The target is a DUF5615 domain-containing protein from Ekhidna.

Target sequence: MTKCFLKVKFIIDENISPQVAVIFRSHGLHAYHINEMKSNKKQRVKDDQLRSLTIHKGYIIVTKDDDFVKSFVSRKIPEKLIFVYGLEQKESLLTRMEEVIPDLTPLLEKHDFIEINAHEVRFPFAD

Starting minibinder sequence: MSEEEIRRMERELEEEARAFMKLYRRLRQEMERPRNGKNPDGERKVRRLYRMLRSMFRSIVRKYREYRRAAQ

Computed backbone of the complex, before any changes:
């Protein structure tokens, strides 16, 4: 087991259930929902602040917001991104995350951008 | 390289990123459409959009690397 895997930190974006962070942690991953990182629970974290965290602290963003895809493509910020789509219901989202988690750490060694939907894990810009 | 050229490179990256996102959103719309039968036009469009997006992504990556070198 390398130190890189133990130090990988996931930020679960505001538009994804906080239960995803709980599931990640139950599998030994260091994951926080953005609301758990606020000093004031009513404060909204701006997208620029979230992106800055990924540059300076080695976080990986898990999000449904495709503005992060634009930022990833044009500026490599965040350096690693998990983009989730087509999982509208909370139960299907949680079930899908449980299915994918065992593969995430090895995949993130090889890929900086991962898509997750109900049926697939995709690497659309690999190569 | 001049600062003027570096800012031009930034604008070009932003323009390409916006064009990329238009196609990426279109791809997701096509992939998320309800399927109540066969949709050969939709499948062909998805394959075409993926090919275009991969090509654009490679171009953006090359331009970003050039920009990083120039901006150091």

None of these binders has been made or tested, so every structure and binding outcome is a computed prediction.

## Variant 1

The first variant is Glu14Lys/Met21Ser/Arg25Lys/Tyr64His. In the starting binder, Glu14 forms a salt bridge with target Lys70, and Met21 rests against target Asp66, Val69 and Lys70. Arg25 pairs with target Asp66 and Asp67, while Tyr64 lies along target Arg75 and Lys76.

Where these mutations are made, predicted affinity falls steeply, and no reliable binding arrangement emerges. Repulsion between Lys14 and target Lys70 may compound the loss of packing from the small Ser21. The starting design remains the parent sequence.

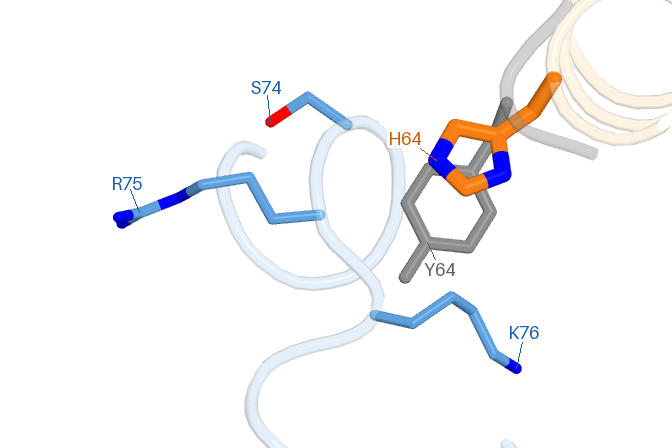
Tyr64His beside target Ser74, Arg75 and Lys76, with the old side chain gray, the new one orange and target residues blue. Each close-up shows one of several predicted models, with close polar atoms joined by dashes; the text counts only contacts that most of the models share.

## Variant 2

Glu14Asp/Met21Lys/Arg58Tyr alters two partners of target Lys70 on the binder's first helix, along with Arg58 on the second, which only grazes target Asp127.

Once these mutations are made, the binder is expected to grip far more loosely than the parent sequence, and they are dropped. The new contacts cannot be assigned with confidence. Lys21 may repel target Lys70, and the shorter Asp14 may struggle to reach it.

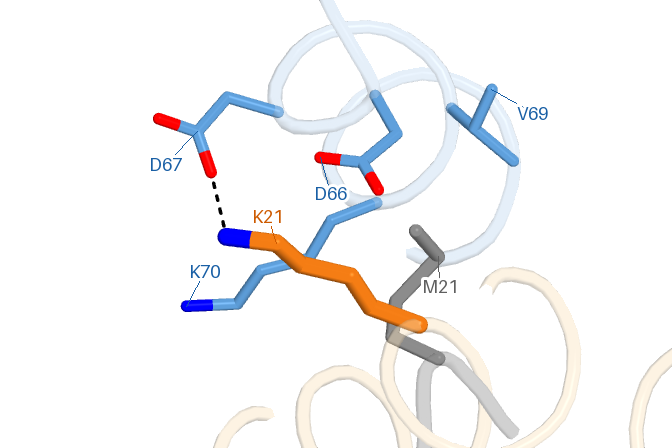
Met21Lys with target Asp66, Asp67, Val69 and Lys70.

## Variant 3

Arg18Asp/Met31Val/Phe57Tyr/Lys63Met spans both helices. Arg18 sits near the like charge of target Lys70, Met31 leans on target Arg122, and Phe57 covers target Phe72, Val73 and Phe125. Lys63 has no lasting contact.

The modelled complex is likely tighter than with the parent sequence, and this variant becomes the new parent. Asp18 forms a salt bridge with target Lys70, and Tyr57 keeps the ring's packing while adding a hydrogen bond to target Lys76. Val31 hardly reaches the target, and Arg25 loses its bridge to target Asp67. Turning repulsion into attraction at position 18 plausibly helps, although no mutation is tested alone.

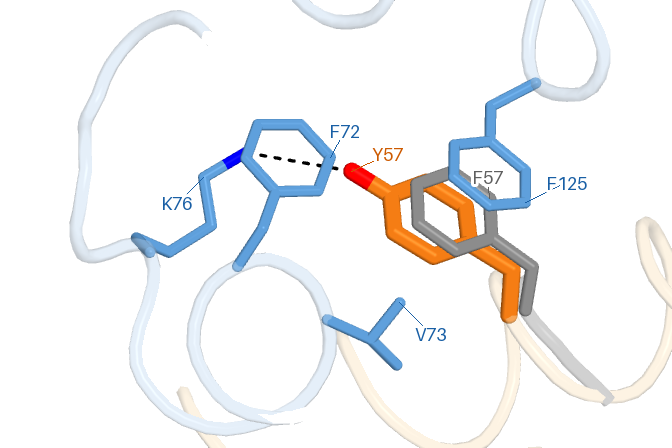
Phe57Tyr with target Phe72, Val73, Lys76 and Phe125.

## Variant 4

Phe20Leu replaces a first-helix ring that lies against target Val73 and Phe125.

The variant is predicted to be a better binder than the parent sequence and is carried forward. Leu20 keeps both partners, and new packing appears between Tyr24 and target Pro124, Val31 and target Arg122, and Leu53 and target Phe125. Tyr50 loses a hydrogen bond to target Glu115. The smaller hydrophobic side chain may let its neighbors settle closer to the target.

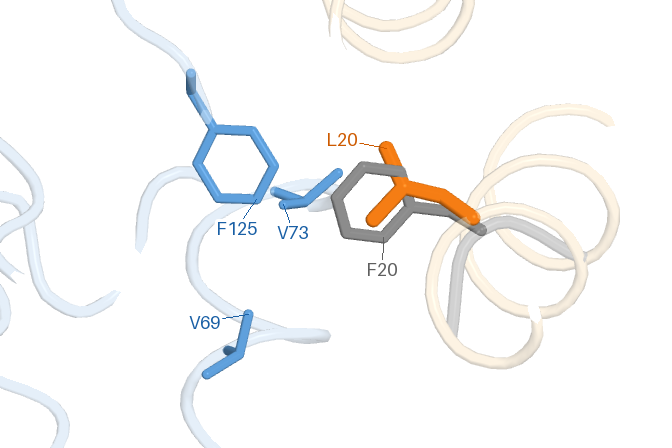
Phe20Leu with target Val69, Val73 and Phe125.

## Variant 5

In Leu20Met/Tyr24Arg/Leu53Asn/Arg54Lys, both outgoing leucines touch target Phe125. Tyr24 sits among target Val69, Phe83 and Pro124 and hydrogen-bonds to target Glu115, while Arg54 bonds to the backbone of target Phe123, Pro124 and Ala126.

Computed binding is greatly weakened relative to the parent sequence, which is retained. The binder finds no well-defined position. Placing a charge in the largely nonpolar site of Tyr24 is a likely cost, as is making position 53 polar.

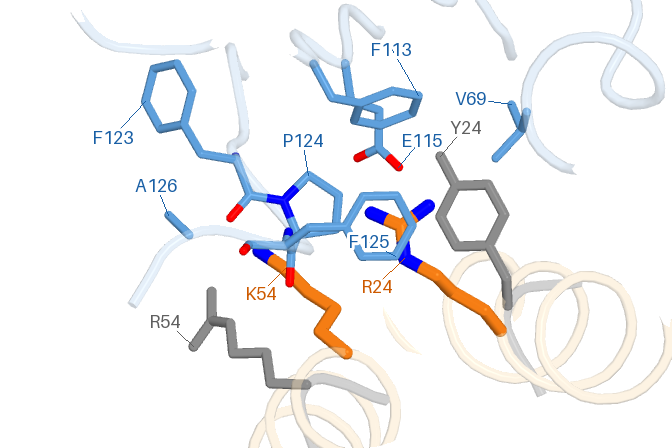
Tyr24Arg/Arg54Lys laid onto the parent's pose, with target Val69, Phe113, Glu115 and Phe123 through Ala126.

## Variant 6

Ala17Glu/Leu20Val/Met21Arg changes the middle of the first helix. Ala17 touches target Lys70, Leu20 meets target Val73 and Phe125, and Met21 spans target Asp66, Val69 and Lys70.

The variant is predicted to bind much less strongly than the parent sequence and is set aside. Without a dependable structure the cause is uncertain, but two long, charged side chains may fit poorly against this target helix.

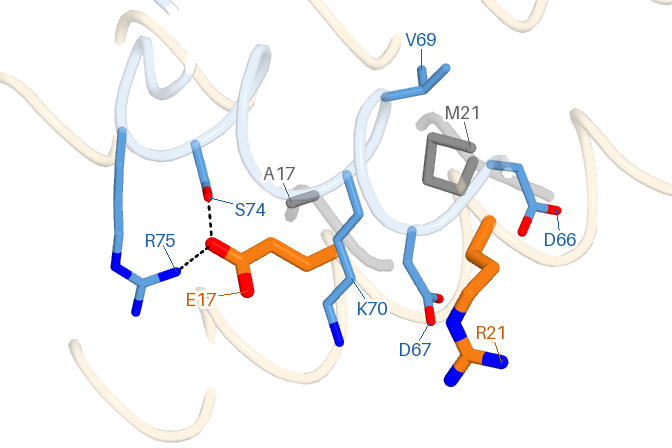
Ala17Glu/Met21Arg with target Asp66, Asp67, Val69, Lys70, Ser74 and Arg75.

## Variant 7

Met21Leu changes only the methionine lying across target Asp66, Val69 and Lys70.

Where this mutation is made, predicted affinity is roughly preserved, and the parent sequence stays. Of those three partners, Leu21 keeps only Asp66. Arg25 regains its bridge to target Asp67 and Arg54 meets target Phe125, but Tyr57 loses its bond to target Lys76. The gains and losses appear to cancel.

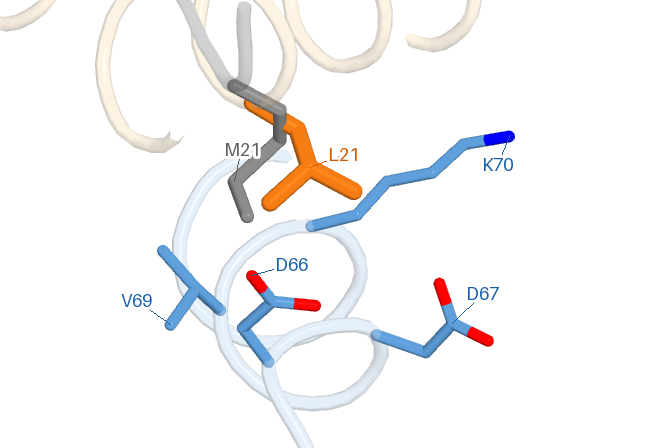
Met21Leu with target Asp66, Asp67, Val69 and Lys70.

## Variant 8

Met21Tyr/Tyr57Leu/Tyr64Trp replaces the same methionine and two tyrosines. Tyr57 covers target Val73 and Phe125 and bonds to target Lys76, while Tyr64 rests on target Arg75 and Lys76.

Once these mutations are made, the modelled grip is far looser than that of the parent sequence, so none is kept. The binder shifts on the target. Tyr21 hydrogen-bonds to target Asp66 and Trp64 to the backbone of target Ser74, while Leu57 retains only the packing. Both Glu14 and Asp18 lose their salt bridges to target Lys70. The bulkier rings may displace the binder, gaining local contacts at the expense of more valuable ones.

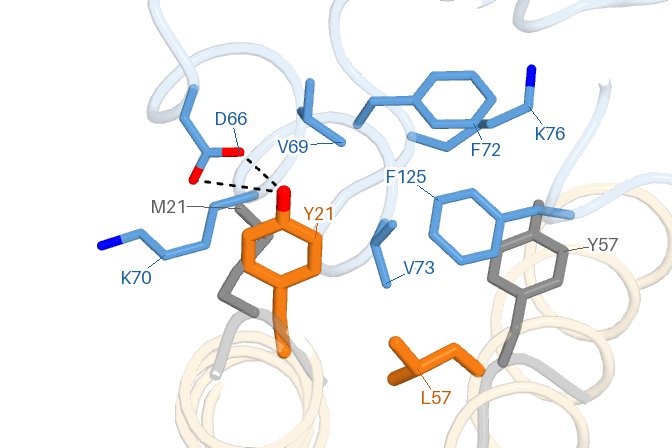
Met21Tyr/Tyr57Leu with target Asp66, Val69, Lys70, Phe72, Val73, Lys76 and Phe125.

## Variant 9

Leu13Ile/Leu20Phe/Tyr50Lys returns phenylalanine to the position facing target Val73 and Phe125. Leu13 just brushes target Ser74, and Tyr50 lies on target Pro124 and Arg122, hydrogen-bonding to the latter.

The predicted complex is about as tight as with the parent sequence, which stays in place. Ile13 sits more firmly on target Ser74, Phe20 keeps the same partners, and Lys50 brings a like charge near target Arg122. The gain at position 13 may offset costs elsewhere, and Tyr50 appears replaceable in this setting.

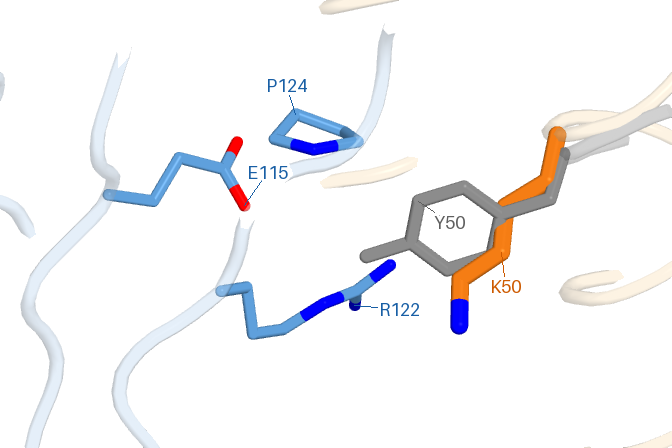
Tyr50Lys with target Glu115, Arg122 and Pro124.

## Variant 10

Met21Leu/Glu32Leu/Tyr64Arg involves three separate patches. Met21 contacts target Asp66, Val69 and Lys70, Glu32 touches target Tyr85, and Tyr64 lies along target Arg75 and Lys76.

This variant is predicted to be a better binder than the parent sequence and replaces it. Leu21 meets target Asp66 and Val69, and Leu32 covers target Tyr85 and Gly86. Arg64 runs along target Ser74 through Lys76 and hydrogen-bonds to the backbone of target Val73. Tyr50 regains its bond to target Glu115, while Tyr57 loses its bond to target Lys76.

Since Met21Leu alone changes little, the other two mutations are the likelier contributors. Leucine suits an aromatic neighbor, and arginine suits the exposed carbonyls at the end of a helix.

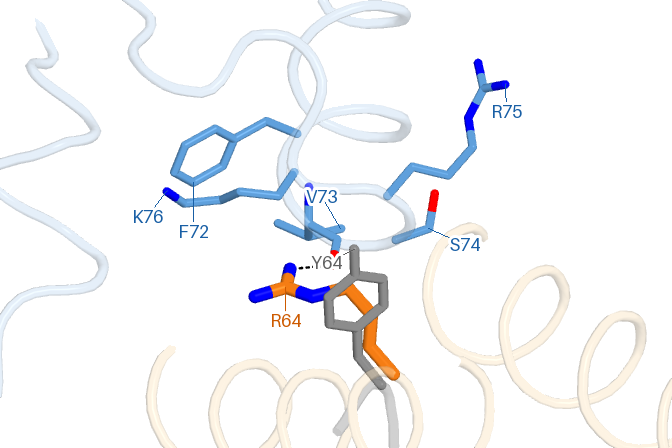
Tyr64Arg with target Phe72 through Lys76.

## Variant 11

Glu14Tyr/Tyr50Phe/Leu53Met/Arg58Glu comes next. Glu14 pairs with target Lys70, Tyr50 hydrogen-bonds to target Glu115 and Arg122, and Leu53 touches target Phe125. Arg58 has no consistent partner.

Computed binding is sharply weakened relative to the parent sequence, and the variant is discarded. Its placement is unresolved, but Tyr14 cannot form a salt bridge and Phe50 lacks the bonding hydroxyl. Losing polar contacts at two sites together may be responsible.

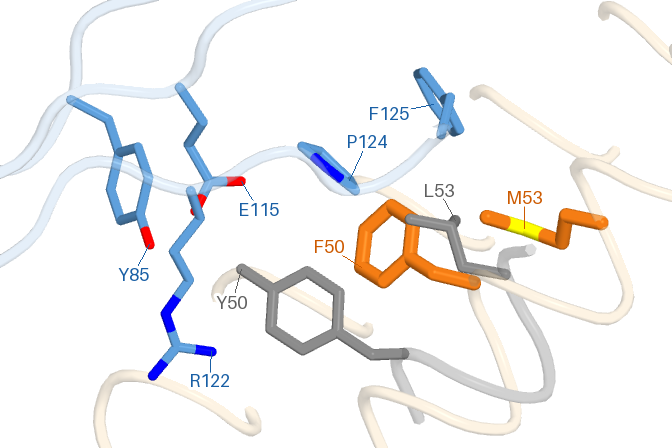
Tyr50Phe/Leu53Met laid onto the parent's pose, with target Tyr85, Glu115, Arg122, Pro124 and Phe125.

## Variant 12

Tyr24Phe/Tyr50Phe/Leu53Arg changes both tyrosines that hydrogen-bond to target Glu115, plus the leucine beside target Phe125.

The variant is expected to bind far less strongly than the parent sequence and is not adopted. No convincing complex is predicted. Removing both hydroxyls may leave target Glu115 covered but without partners, and Arg53 puts a charge at a hydrophobic contact. These effects cannot be separated here.

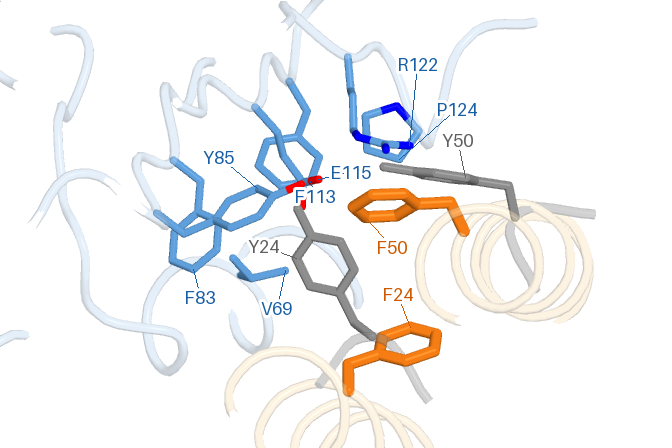
Tyr24Phe/Tyr50Phe with target Val69, Phe83, Tyr85, Phe113, Glu115, Arg122 and Pro124.

## Variant 13

In Leu21Met/Val31Ile/Val46Ile/Arg64Leu, both outgoing valines only skim the target near its Arg122. Leu21 touches target Asp66 and Val69, and Arg64 engages target Val73 through Lys76.

Where these mutations are made, predicted affinity drops steeply, and the parent sequence is kept. Met21 adds contact with target Lys70, Ile31 reaches target Arg122, and Ile46 stays peripheral. Leu64 makes no lasting contact, while Asp18 and Tyr24 lose packing against target Lys70 and Phe113, respectively. Because methionine and leucine perform similarly at position 21 in variant 7, losing Arg64 is the likeliest cause.

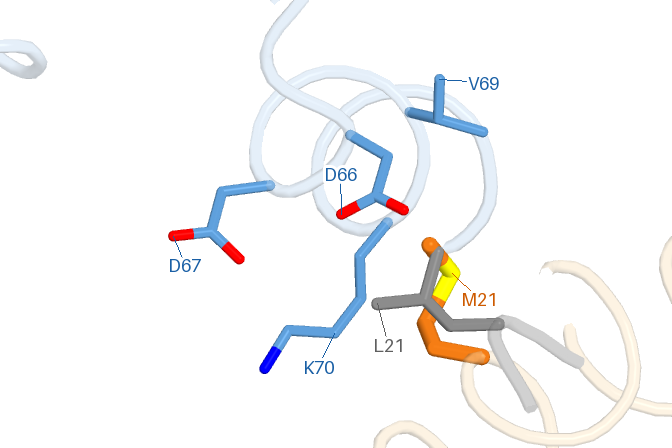
Leu21Met with target Asp66, Asp67, Val69 and Lys70.

## Variant 14

Ala17Arg/Leu20Phe/Tyr24Phe follows one face of the first helix. Ala17 touches target Lys70, and Leu20 meets target Val73 and Phe125. Tyr24 nestles among target Val69, Phe83 and Phe113 while bonding to target Glu115.

Once these mutations are made, the binder is predicted to hold much more loosely than the parent sequence, and they are rejected. The bound geometry is uncertain. Arg17 may crowd and repel target Lys70, Phe20 reverses an earlier gain, and Phe24 cannot supply the hydrogen bond.

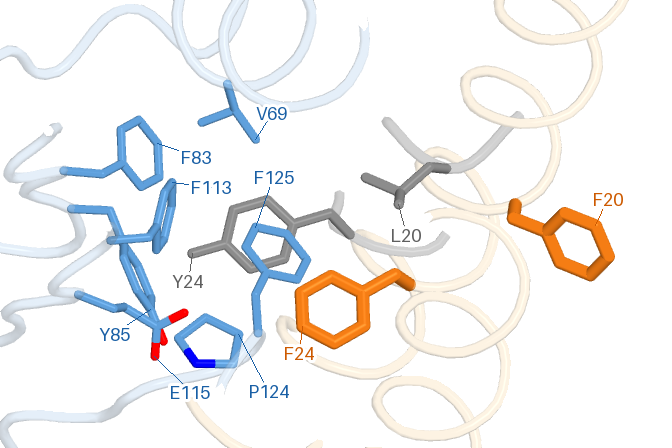
Leu20Phe/Tyr24Phe laid onto the parent's pose, with target Val69, Phe83, Tyr85, Phe113, Glu115, Pro124 and Phe125.

## Variant 15

Arg68Trp replaces a residue near the end of the second helix that hydrogen-bonds to the backbone of target Arg75.

The modelled complex is likely no different in strength, so the parent sequence stands. Trp68 lies against target Lys76, and Leu21 loses touch with target Val69. At this edge of the interface, ring packing may compensate for the lost hydrogen bond.

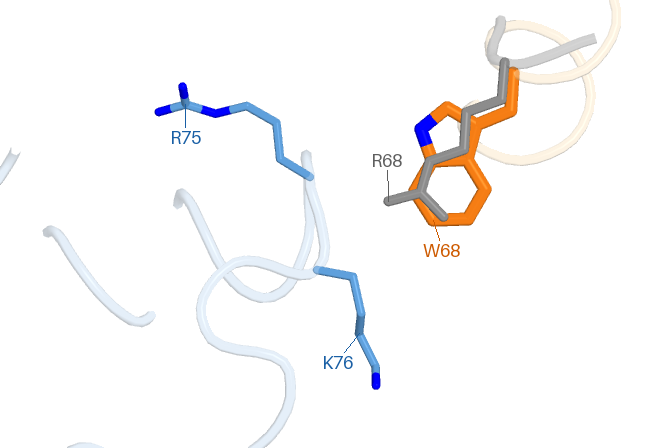
Arg68Trp with target Arg75 and Lys76.

## Variant 16

Arg25Gln/Arg58Thr/Arg68Leu exchanges three arginines. Arg25 pairs with target Asp66, Arg68 bonds to the backbone of target Arg75, and Arg58 has no regular contact.

Predicted binding is greatly weakened relative to the parent sequence, which is retained. The variant has no clear bound position. Losing two polar contacts along with three positive charges may be too much, but the contacts do not fully explain so large an effect.

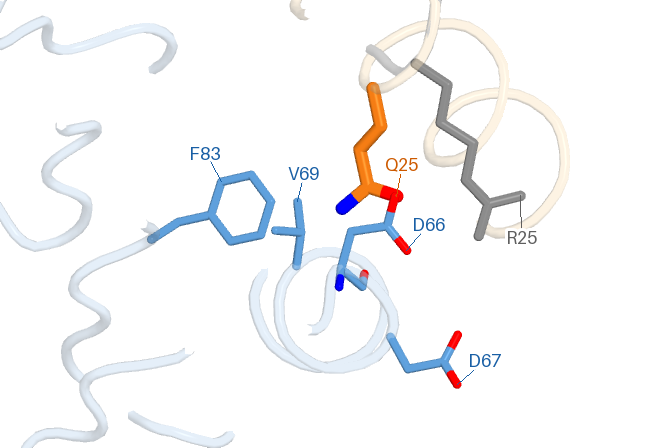
Arg25Gln laid onto the parent's pose, with target Asp66, Asp67, Val69 and Phe83.

## Variant 17

Arg25Asn changes just one of those arginines, the one paired with target Asp66.

The variant is predicted to bind about as strongly as the parent sequence and is not carried forward. Asn25 makes no persistent contact, and Asp18 and Arg28 lose some packing. This salt bridge seems dispensable on its own, perhaps because the binder's Arg28 also pairs with target Asp66.

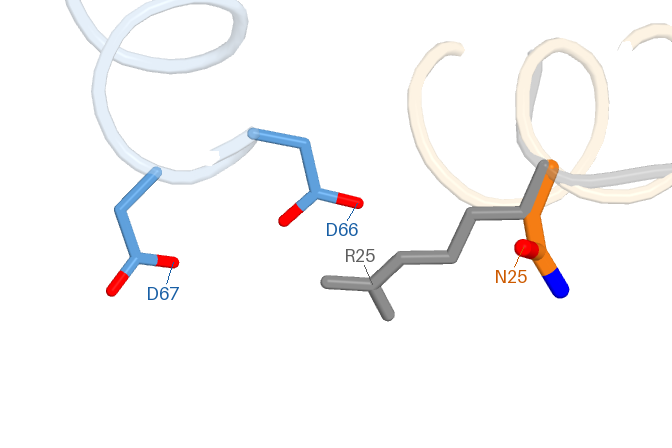
Arg25Asn with target Asp66 and Asp67.

## Variant 18

Tyr24Met/Gly37Asn/Tyr50Ser/Arg64Leu replaces the two tyrosines bonded to target Glu115 and the arginine along target Val73 through Lys76. Gly37, in the binder's loop, has no stable target contact.

Where these mutations are made, predicted affinity falls far below that of the parent sequence, and no trustworthy arrangement emerges. The likely reason is the combined loss of aromatic packing, both hydrogen bonds to target Glu115 and the contacts of Arg64.

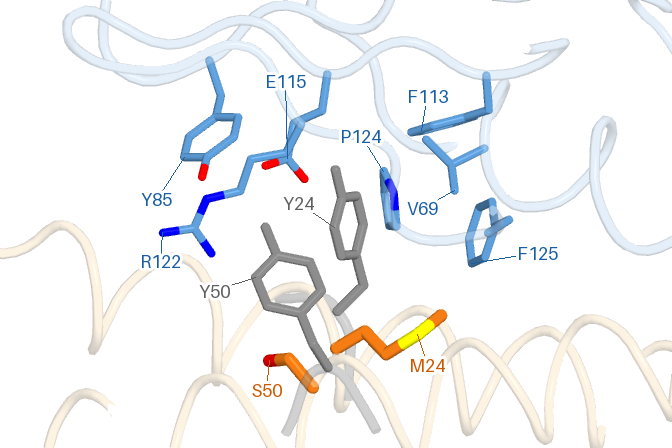
Tyr24Met/Tyr50Ser laid onto the parent's pose, with target Val69, Tyr85, Phe113, Glu115, Arg122, Pro124 and Phe125.

## The resulting design

The best design is variant 10, which is predicted to bind far better than the starting sequence, through a confidently modelled interface. It carries Arg18Asp/Phe20Leu/Met21Leu/Met31Val/Glu32Leu/Phe57Tyr/Lys63Met/Tyr64Arg.

Final sequence: MSEEEIRRMERELEEEADALLKLYRRLRQEVLRPRNGKNPDGERKVRRLYRMLRSMYRSIVRMRREYRRAAQ

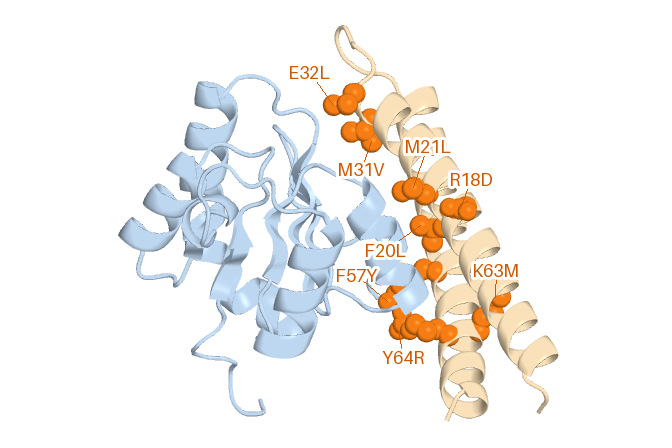
The final complex, with the target pale blue, the binder pale orange and side chains that differ from the start as orange spheres.

The predictions favor a hydrophobic center in which binder Leu20, Leu21, Leu53, Tyr57 and Ile60 cover target Val69, Val73 and Phe125. Leucine in place of phenylalanine at position 20 is the only gain isolated by a single mutation. Position 21 accepts leucine or methionine, whereas serine, charged residues and tyrosine appear there only in much poorer combinations. Binder Tyr24 and Tyr50 both hydrogen-bond to target Glu115. Every variant lacking Tyr24 fares much worse, always with other mutations present, while Tyr50 is replaced once without net cost.

Around this center, the predictions favor acidic binder residues at 14 and 18 for target Lys70, with a small Ala17 between them, and an arginine such as Arg28 for target Asp66. They also favor Leu32 against target Tyr85 and Arg64 along target Val73 through Lys76. Binder positions 25 and 68 each tolerate the single substitution tried. The predictions argue against positive charge near target Lys70, bulk that shifts the binder, removing the hydroxyls around target Glu115, leucine at position 64, and giving up several polar contacts at once.